Side-chain replacements in a nanobody against an HPr domain-containing protein

The target is an HPr domain-containing protein from Coriobacteriales.

Target sequence: MVELTHTIKDTLGFHARSVMLVSNECARWKSDMVVAHGSREASADDPIALMGLEAHKGDTISVKISGPDEQDAADFVAHLLRRL

Starting nanobody, numbered sequentially along the chain: EVQLVESGGGLVQPGGSLRLSCAASGFTLGFFLMHWVRQAPGKGLEWIGRINSDDRTRYAPSLKSLVTISRDNSKNTLYLQMNSLRAEDTATYYCVRPISEYDGDLEVHWGQGTTVTVSS

Co-folded model of the target and the binder:
Amino acid sequence: MVELTHTIKDTLGFHARSVMLVSNECARWKSDMVVAHGSREASADDPIALMGLEAHKGDTISVKISGPDEQDAADFVAHLLRRL
Amino acid sequence: EVQLVESGGGLVQPGGSLRLSCAASGFTLGFFLMHWVRQAPGKGLEWIGRINSDDRTRYAPSLKSLVTISRDNSKNTLYLQMNSLRAEDTATYYCVRPISEYDGDLEVHWGQGTTVTVSS
């Protein structure tokens, strides 16, 4: 299991477009990915649940990545998150 | 022009089964990750599941045993099989193509929806 953290820089926060991008790009990996904001958690598979995290600019999210390709997925997700 | 047209909705009895179709045009469905979502009357959107271009599927945990997503690339058509239907499954069902950096399309594409009503 690999855990990443990221502070959102996007002015609109974790909004519909960025949530759909994250969900789509993370789907290519076999590892499970769970995004958390405070006490709220959502699978990266579910873009609607990701919007429900209500993460805005300046908020810190964590991503827990577990699976057979978790290290490669984590390296990819770390780069993806820099766009947010 | 990307177009998604859902069909196969209608009135079904509780405990019944139904297969919804989503005909895609303007793009090759097999190259894209696709979602099914639904919206019950007066409720928010609910994610049902997705199918990847390599046919791997993921489903909402509460629906995992009740639904199956598949596609037929020769017909450019996506399917949602639903079993053991209940009144709470009454909703408009949409197929969705997410944004893709692959083709530079920054819009999420939705069909018009097909309505399923589960009532005795």

All structures and effects on binding described here are computed predictions, not measurements.

The first candidate is Arg50Phe, in the binder's CDR2, where the arginine rests against target Ala27 and Asp45 and forms a salt bridge with the latter. Grafting it onto the starting design, the initial incumbent, leaves the predicted grip about the same, so it is not adopted. Phenylalanine lies against both target residues, which suggests that its packing can make up for the missing charge pair.

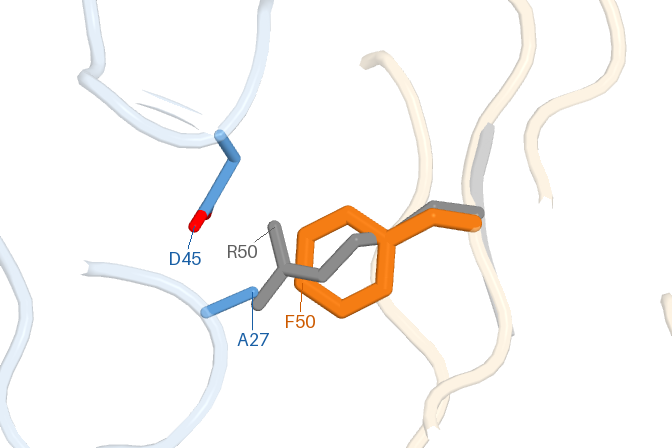
Arg50Phe beside target Ala27 and Asp45, with the old side chain gray, the new one orange and target residues blue. Dashes in these pictures mark polar contacts in a single prediction; a bond that most other predictions lack is treated as absent in the text.

Arg58Asn replaces a CDR2 arginine that forms salt bridges with target Asp32 and Asp45 and also packs against Asp45. By the model's reckoning, this variant is a far weaker binder than the incumbent. No reliable bound arrangement emerges, plausibly because a short, neutral amide cannot pair with two carboxylates.

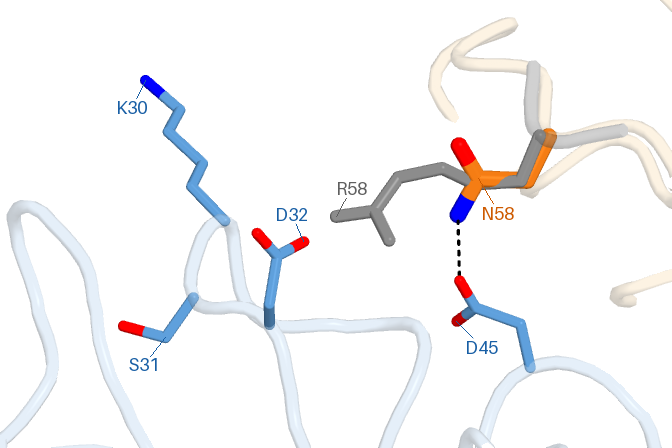
Arg58Asn with target Lys30, Ser31, Asp32 and Asp45.

Ser100Leu enlarges a CDR3 serine that only grazes target Asn24. The binder carrying it is predicted to underperform the incumbent. Its placement on the target is uncertain, so contacts cannot explain the loss.

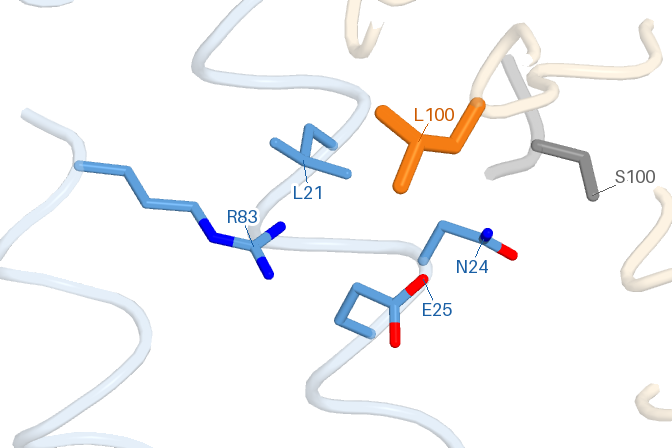
Ser100Leu, laid onto the earlier design's pose, with target Leu21, Asn24, Glu25 and Arg83.

Arg58Gly removes the side chain that bridges target Asp32 and Asp45. Grafting it onto the incumbent greatly loosens the predicted grip. The model finds no convincing pose, probably because glycine offers the two acids nothing to hold.

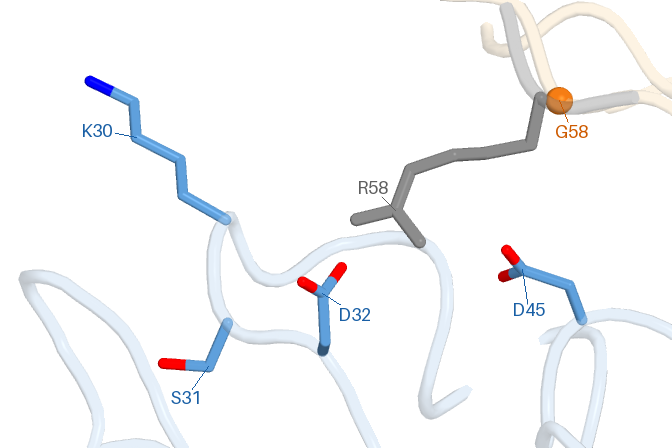
Arg58Gly with target Lys30, Ser31, Asp32 and Asp45.

Ile99Pro alters a CDR3 residue that lies against target Leu21 and hydrogen bonds through its backbone to target Asn24. By the model's reckoning, this variant is a far stronger binder, and it becomes the incumbent. Proline keeps both contacts and adds target Met20, while binder Arg58 gains a hydrogen bond to the backbone of target Lys30. The ring may steady the loop against this nonpolar patch of the target helix.

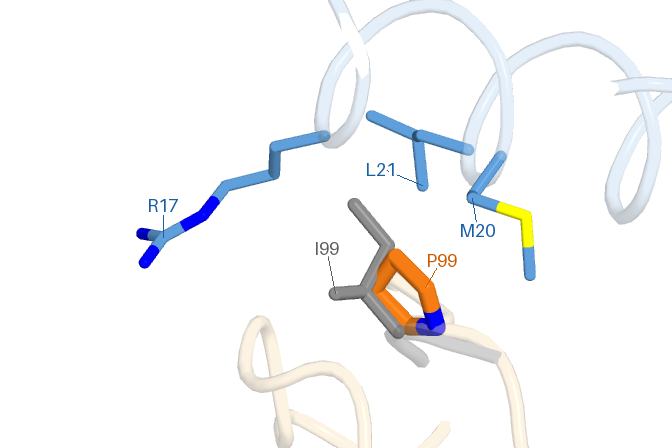
Ile99Pro with target Arg17, Met20 and Leu21.

Arg50Thr shortens the side chain that covers target Ala27 and pairs with target Asp45. The binder carrying it is expected to underperform the incumbent. Threonine only brushes those residues, so it seems to surrender the packing that phenylalanine preserved. Elsewhere, binder Leu106 reaches target Arg17, and binder Arg58 hydrogen bonds to the target backbone at Trp29 and Ser31 instead of Lys30.

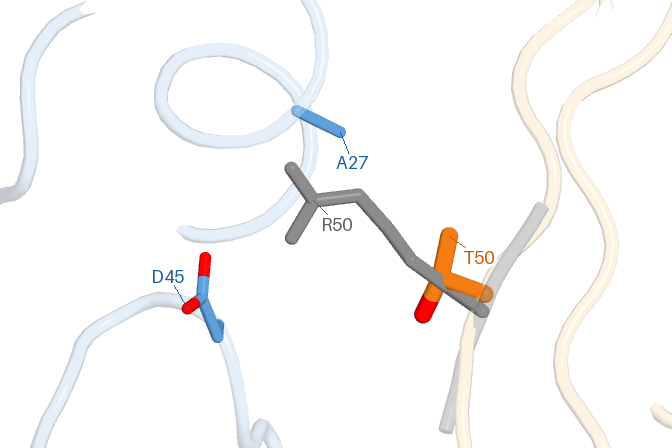
Arg50Thr with target Ala27 and Asp45.

Arg50Ser+Pro99Ser changes both the arginine on target Ala27 and Asp45 and the proline on target Met20, Leu21 and Asn24. Grafting the pair onto the incumbent sharply loosens the modelled grip. Ser50 makes no lasting contact and Ser99 merely skims target Met20 and Asn24, although binder Leu33 now meets target Asn24 and Ala27. Lost packing at both sites is a likely cause, but their shares cannot be separated.

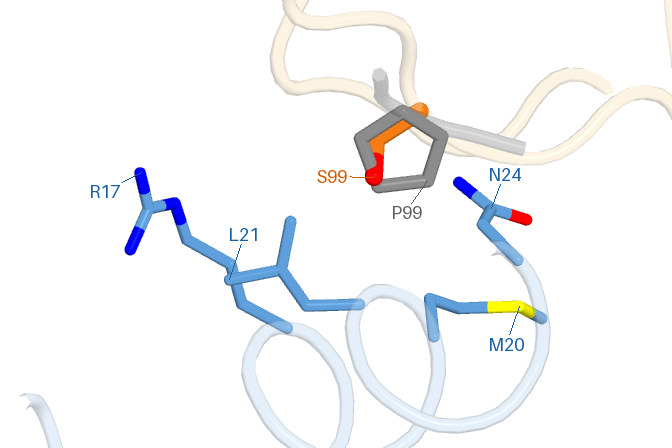
Pro99Ser with target Arg17, Met20, Leu21 and Asn24.

Arg58His replaces the arginine that now holds the backbone of target Lys30 as well as target Asp32 and Asp45. The model rates this variant a much weaker binder than the incumbent. Histidine scarcely reaches Asp45, and binder Arg56 loses its hydrogen bond to the backbone of target Arg28. A shorter, mostly uncharged side chain is apparently no substitute for arginine here.

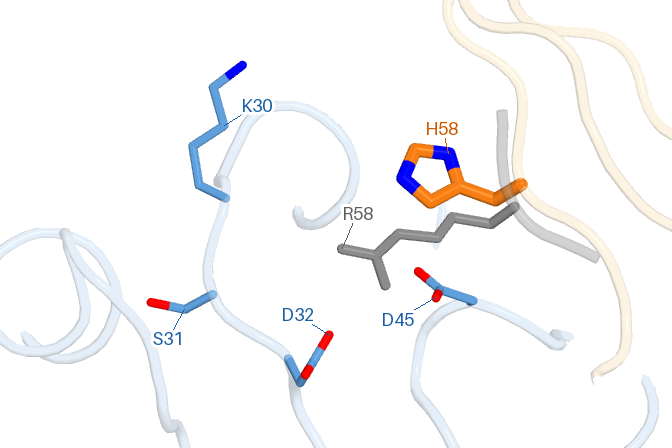
Arg58His with target Lys30, Ser31, Asp32 and Asp45.

Arg58Glu reverses the charge of the same partner of target Asp32 and Asp45. The binder carrying it is predicted to fall far short of the incumbent. Glutamate still packs against Asp45, but this brings two negative charges together, so repulsion probably takes the place of attraction.

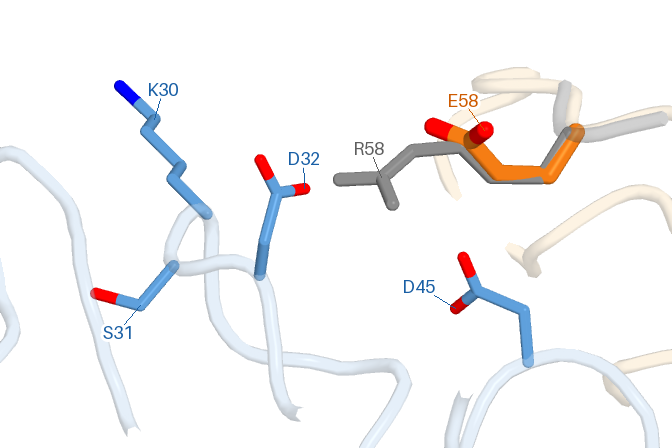
Arg58Glu with target Lys30, Ser31, Asp32 and Asp45.

Tyr102Asn exchanges a CDR3 tyrosine that hydrogen bonds to target Arg28. Grafting it onto the incumbent leaves the computed grip essentially unchanged, and the tyrosine stays. Asparagine makes only a glancing contact with target Glu25, suggesting that the original hydrogen bond contributes little.

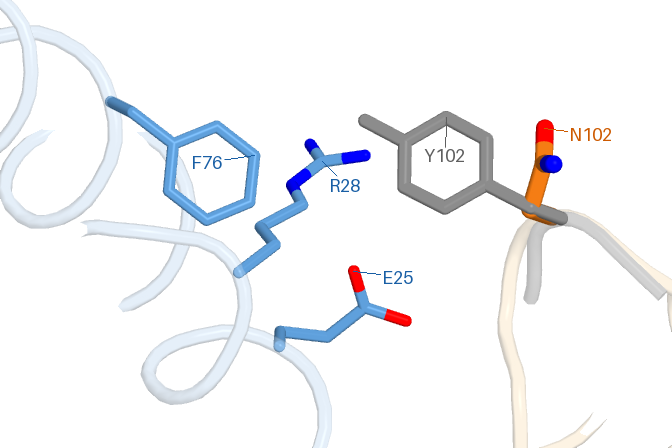
Tyr102Asn with target Glu25, Arg28 and Phe76.

Phe32Tyr+Pro99Ile adds a hydroxyl to a CDR1 residue with no stable target contact and restores isoleucine where proline meets target Met20, Leu21 and Asn24. By the model's reckoning, this variant is a stronger binder, and both replacements are carried forward. Ile99 spans target Arg17, Met20 and Leu21 and keeps the backbone hydrogen bond to Asn24. Binder Leu33 settles on target Asn24 and Ala27, and binder Val37 on target Ile48, while binder Arg50 and Pro98 give up packing against target Asp45 and Asn24, respectively.

This candidate differs from the starting design only by Phe32Tyr, so its advantage over the start belongs to that replacement. Tyr32 has no stable target contact either, and may act indirectly by influencing how the loops sit.

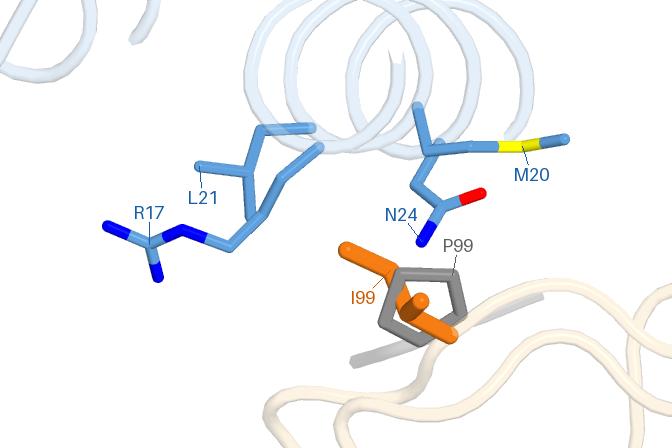
Pro99Ile with target Arg17, Met20, Leu21 and Asn24.

Glu101Trp replaces a CDR3 glutamate that leans on target Leu21 and forms a salt bridge with target Arg83. The binder carrying it is predicted to underperform the incumbent by a wide margin. Tryptophan still touches Leu21, which points to the lost salt bridge as the likely cause.

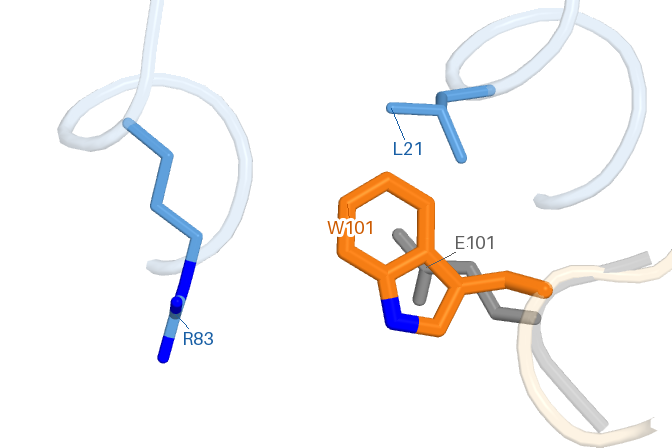
Glu101Trp with target Leu21 and Arg83.

Ile99Ala trims the side chain lying across target Arg17, Met20 and Leu21. Grafting it onto the incumbent greatly loosens the predicted grip. Alanine retains only the backbone hydrogen bond to target Asn24, and binder Leu33 and Val37 lose their packing, although binder Arg50 and Pro98 regain theirs. A methyl group appears too small to cover this face of the helix.

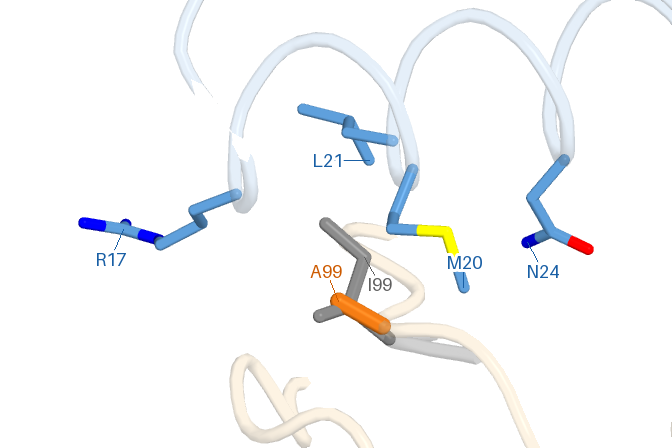
Ile99Ala with target Arg17, Met20, Leu21 and Asn24.

Ile99Ser puts a small polar residue where isoleucine covers the same three target residues. In the model, this variant binds far more weakly than the incumbent. Again the position keeps only its backbone bond to target Asn24, so a hydroxyl seems unable to stand in for nonpolar surface.

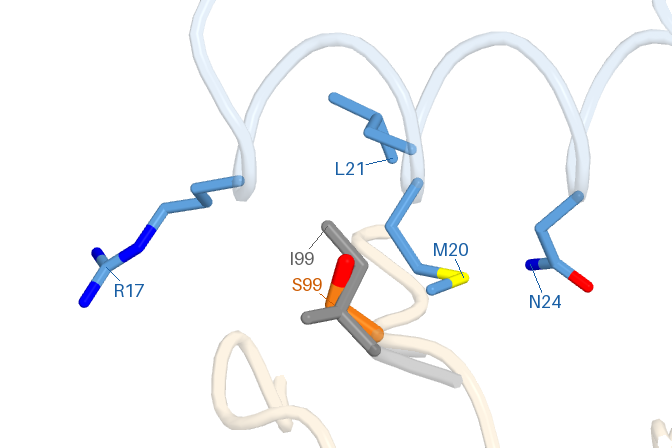
Ile99Ser with target Arg17, Met20, Leu21 and Asn24.

Glu101Lys reverses the charge that pairs with target Arg83 beside target Leu21. The binder carrying it is expected to trail far behind the incumbent. Lysine finds no lasting partner, and binder Ile99 comes off target Met20 and Leu21, though binder Ser100 gains hydrogen bonds to target Asn24 and Glu25. Losing the salt bridge, perhaps with added repulsion from Arg83, may let CDR3 shift.

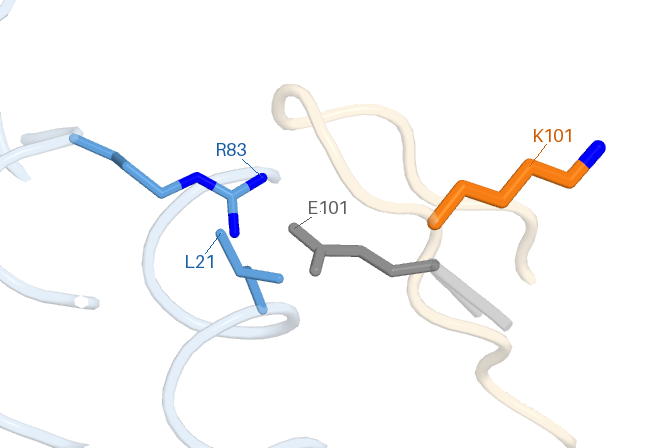
Glu101Lys with target Leu21 and Arg83.

Arg56Asp reverses the charge of a CDR2 residue that hydrogen bonds to the target backbone at Ala27 and Trp29. Grafting it onto the incumbent improves the predicted grip, and this candidate takes over. Aspartate trades those bonds for a salt bridge with target Lys30. An acid probably suits this stretch, which carries the positive charges of target Arg28 and Lys30, better than another base does.

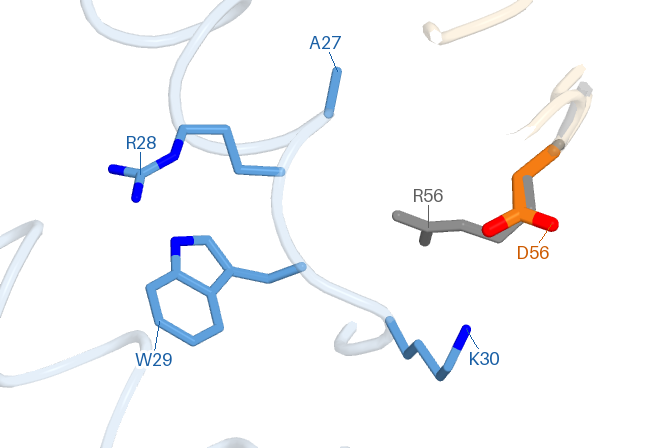
Arg56Asp with target Ala27, Arg28, Trp29 and Lys30.

Glu101Ser puts a small neutral residue in place of the glutamate on target Leu21 and Arg83. By the model's reckoning, this variant is a far weaker binder than the incumbent. Serine holds nothing steadily, and binder Ile99 loses its packing on target Arg17, Met20 and Leu21 as binder Leu106 takes up the first two. Since no positive charge is introduced, removing the glutamate seems enough to unsettle the loop.

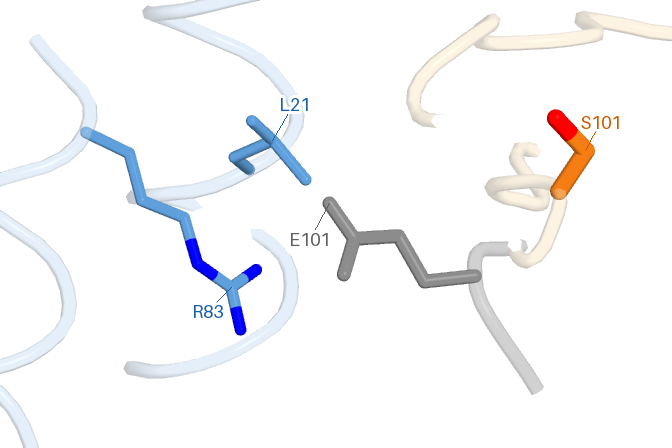
Glu101Ser with target Leu21 and Arg83.

Leu33Asp+Glu101Tyr changes the CDR1 leucine resting on target Asn24 and Ala27, together with the glutamate on target Leu21 and Arg83. The binder carrying both is predicted to underperform the incumbent severely. It cannot be placed on the target with confidence. A charge at a packing site and the loss of a salt bridge could each contribute, and this candidate does not distinguish them.

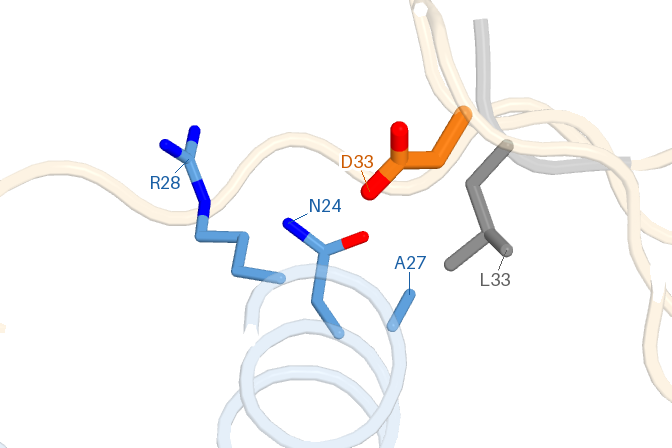
Leu33Asp with target Asn24, Ala27 and Arg28.

Arg50Tyr replaces the arginine that touches target Ala27 and pairs with target Asp45. Grafting it onto the incumbent greatly loosens the modelled grip. No dependable pose is available to explain the contrast with phenylalanine. The extra hydroxyl may fit poorly, but the binder also differs at positions 32 and 56 from the one that tolerates Phe50.

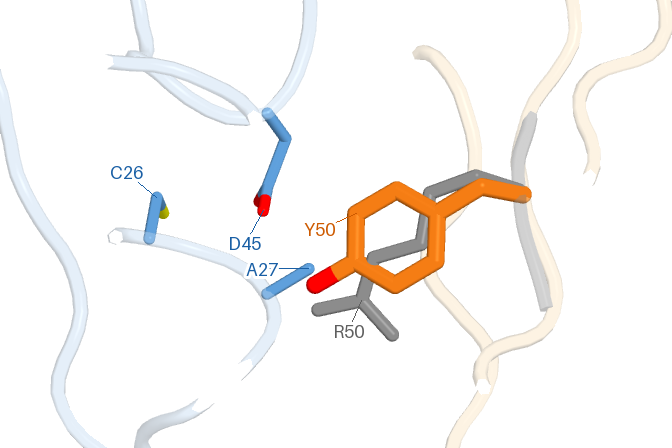
Arg50Tyr, laid onto the earlier design's pose, with target Cys26, Ala27 and Asp45.

The best design overall is the starting nanobody with Phe32Tyr+Arg56Asp, position 99 having returned to isoleucine. It is predicted to bind far better than the start, with a confidently modelled interface.

Final sequence: EVQLVESGGGLVQPGGSLRLSCAASGFTLGFYLMHWVRQAPGKGLEWIGRINSDDDTRYAPSLKSLVTISRDNSKNTLYLQMNSLRAEDTATYYCVRPISEYDGDLEVHWGQGTTVTVSS

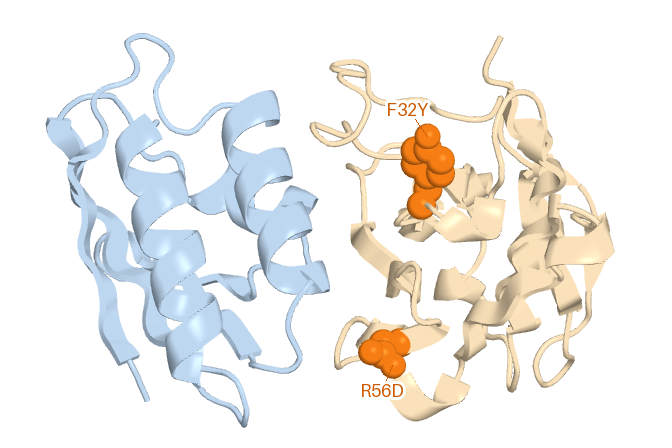
The whole final complex, with the target pale blue, the binder pale orange and the side chains from Phe32Tyr and Arg56Asp as orange spheres.

Against this target, the predictions favor matched charges around a patch of nonpolar packing. Binder Arg58 pairs with target Asp32 and Asp45, and binder Glu101 with target Arg83; every replacement tried at either position is heavily penalized. Binder position 56 does better with aspartate, facing target Lys30, than with arginine. Position 99 calls for a nonpolar residue, isoleucine or proline, able to cover target Met20 and Leu21 while its backbone bonds to target Asn24. Alongside Ile99, tyrosine is preferred to phenylalanine at binder position 32.

At binder position 50, arginine is the dependable choice for reaching target Ala27 and Asp45, with phenylalanine comparable in the starting design, while position 102 accepts tyrosine or asparagine. Binder Leu33 rests on target Asn24 and Ala27, and binder His35, Val37, Leu45 and Trp47 together cover target Pro47 and Ile48, though none of these is varied alone. The predictions argue against small residues or tyrosine at binder position 50, alanine or serine at 99, leucine at 100, and removing or reversing the charge at 58 or 101.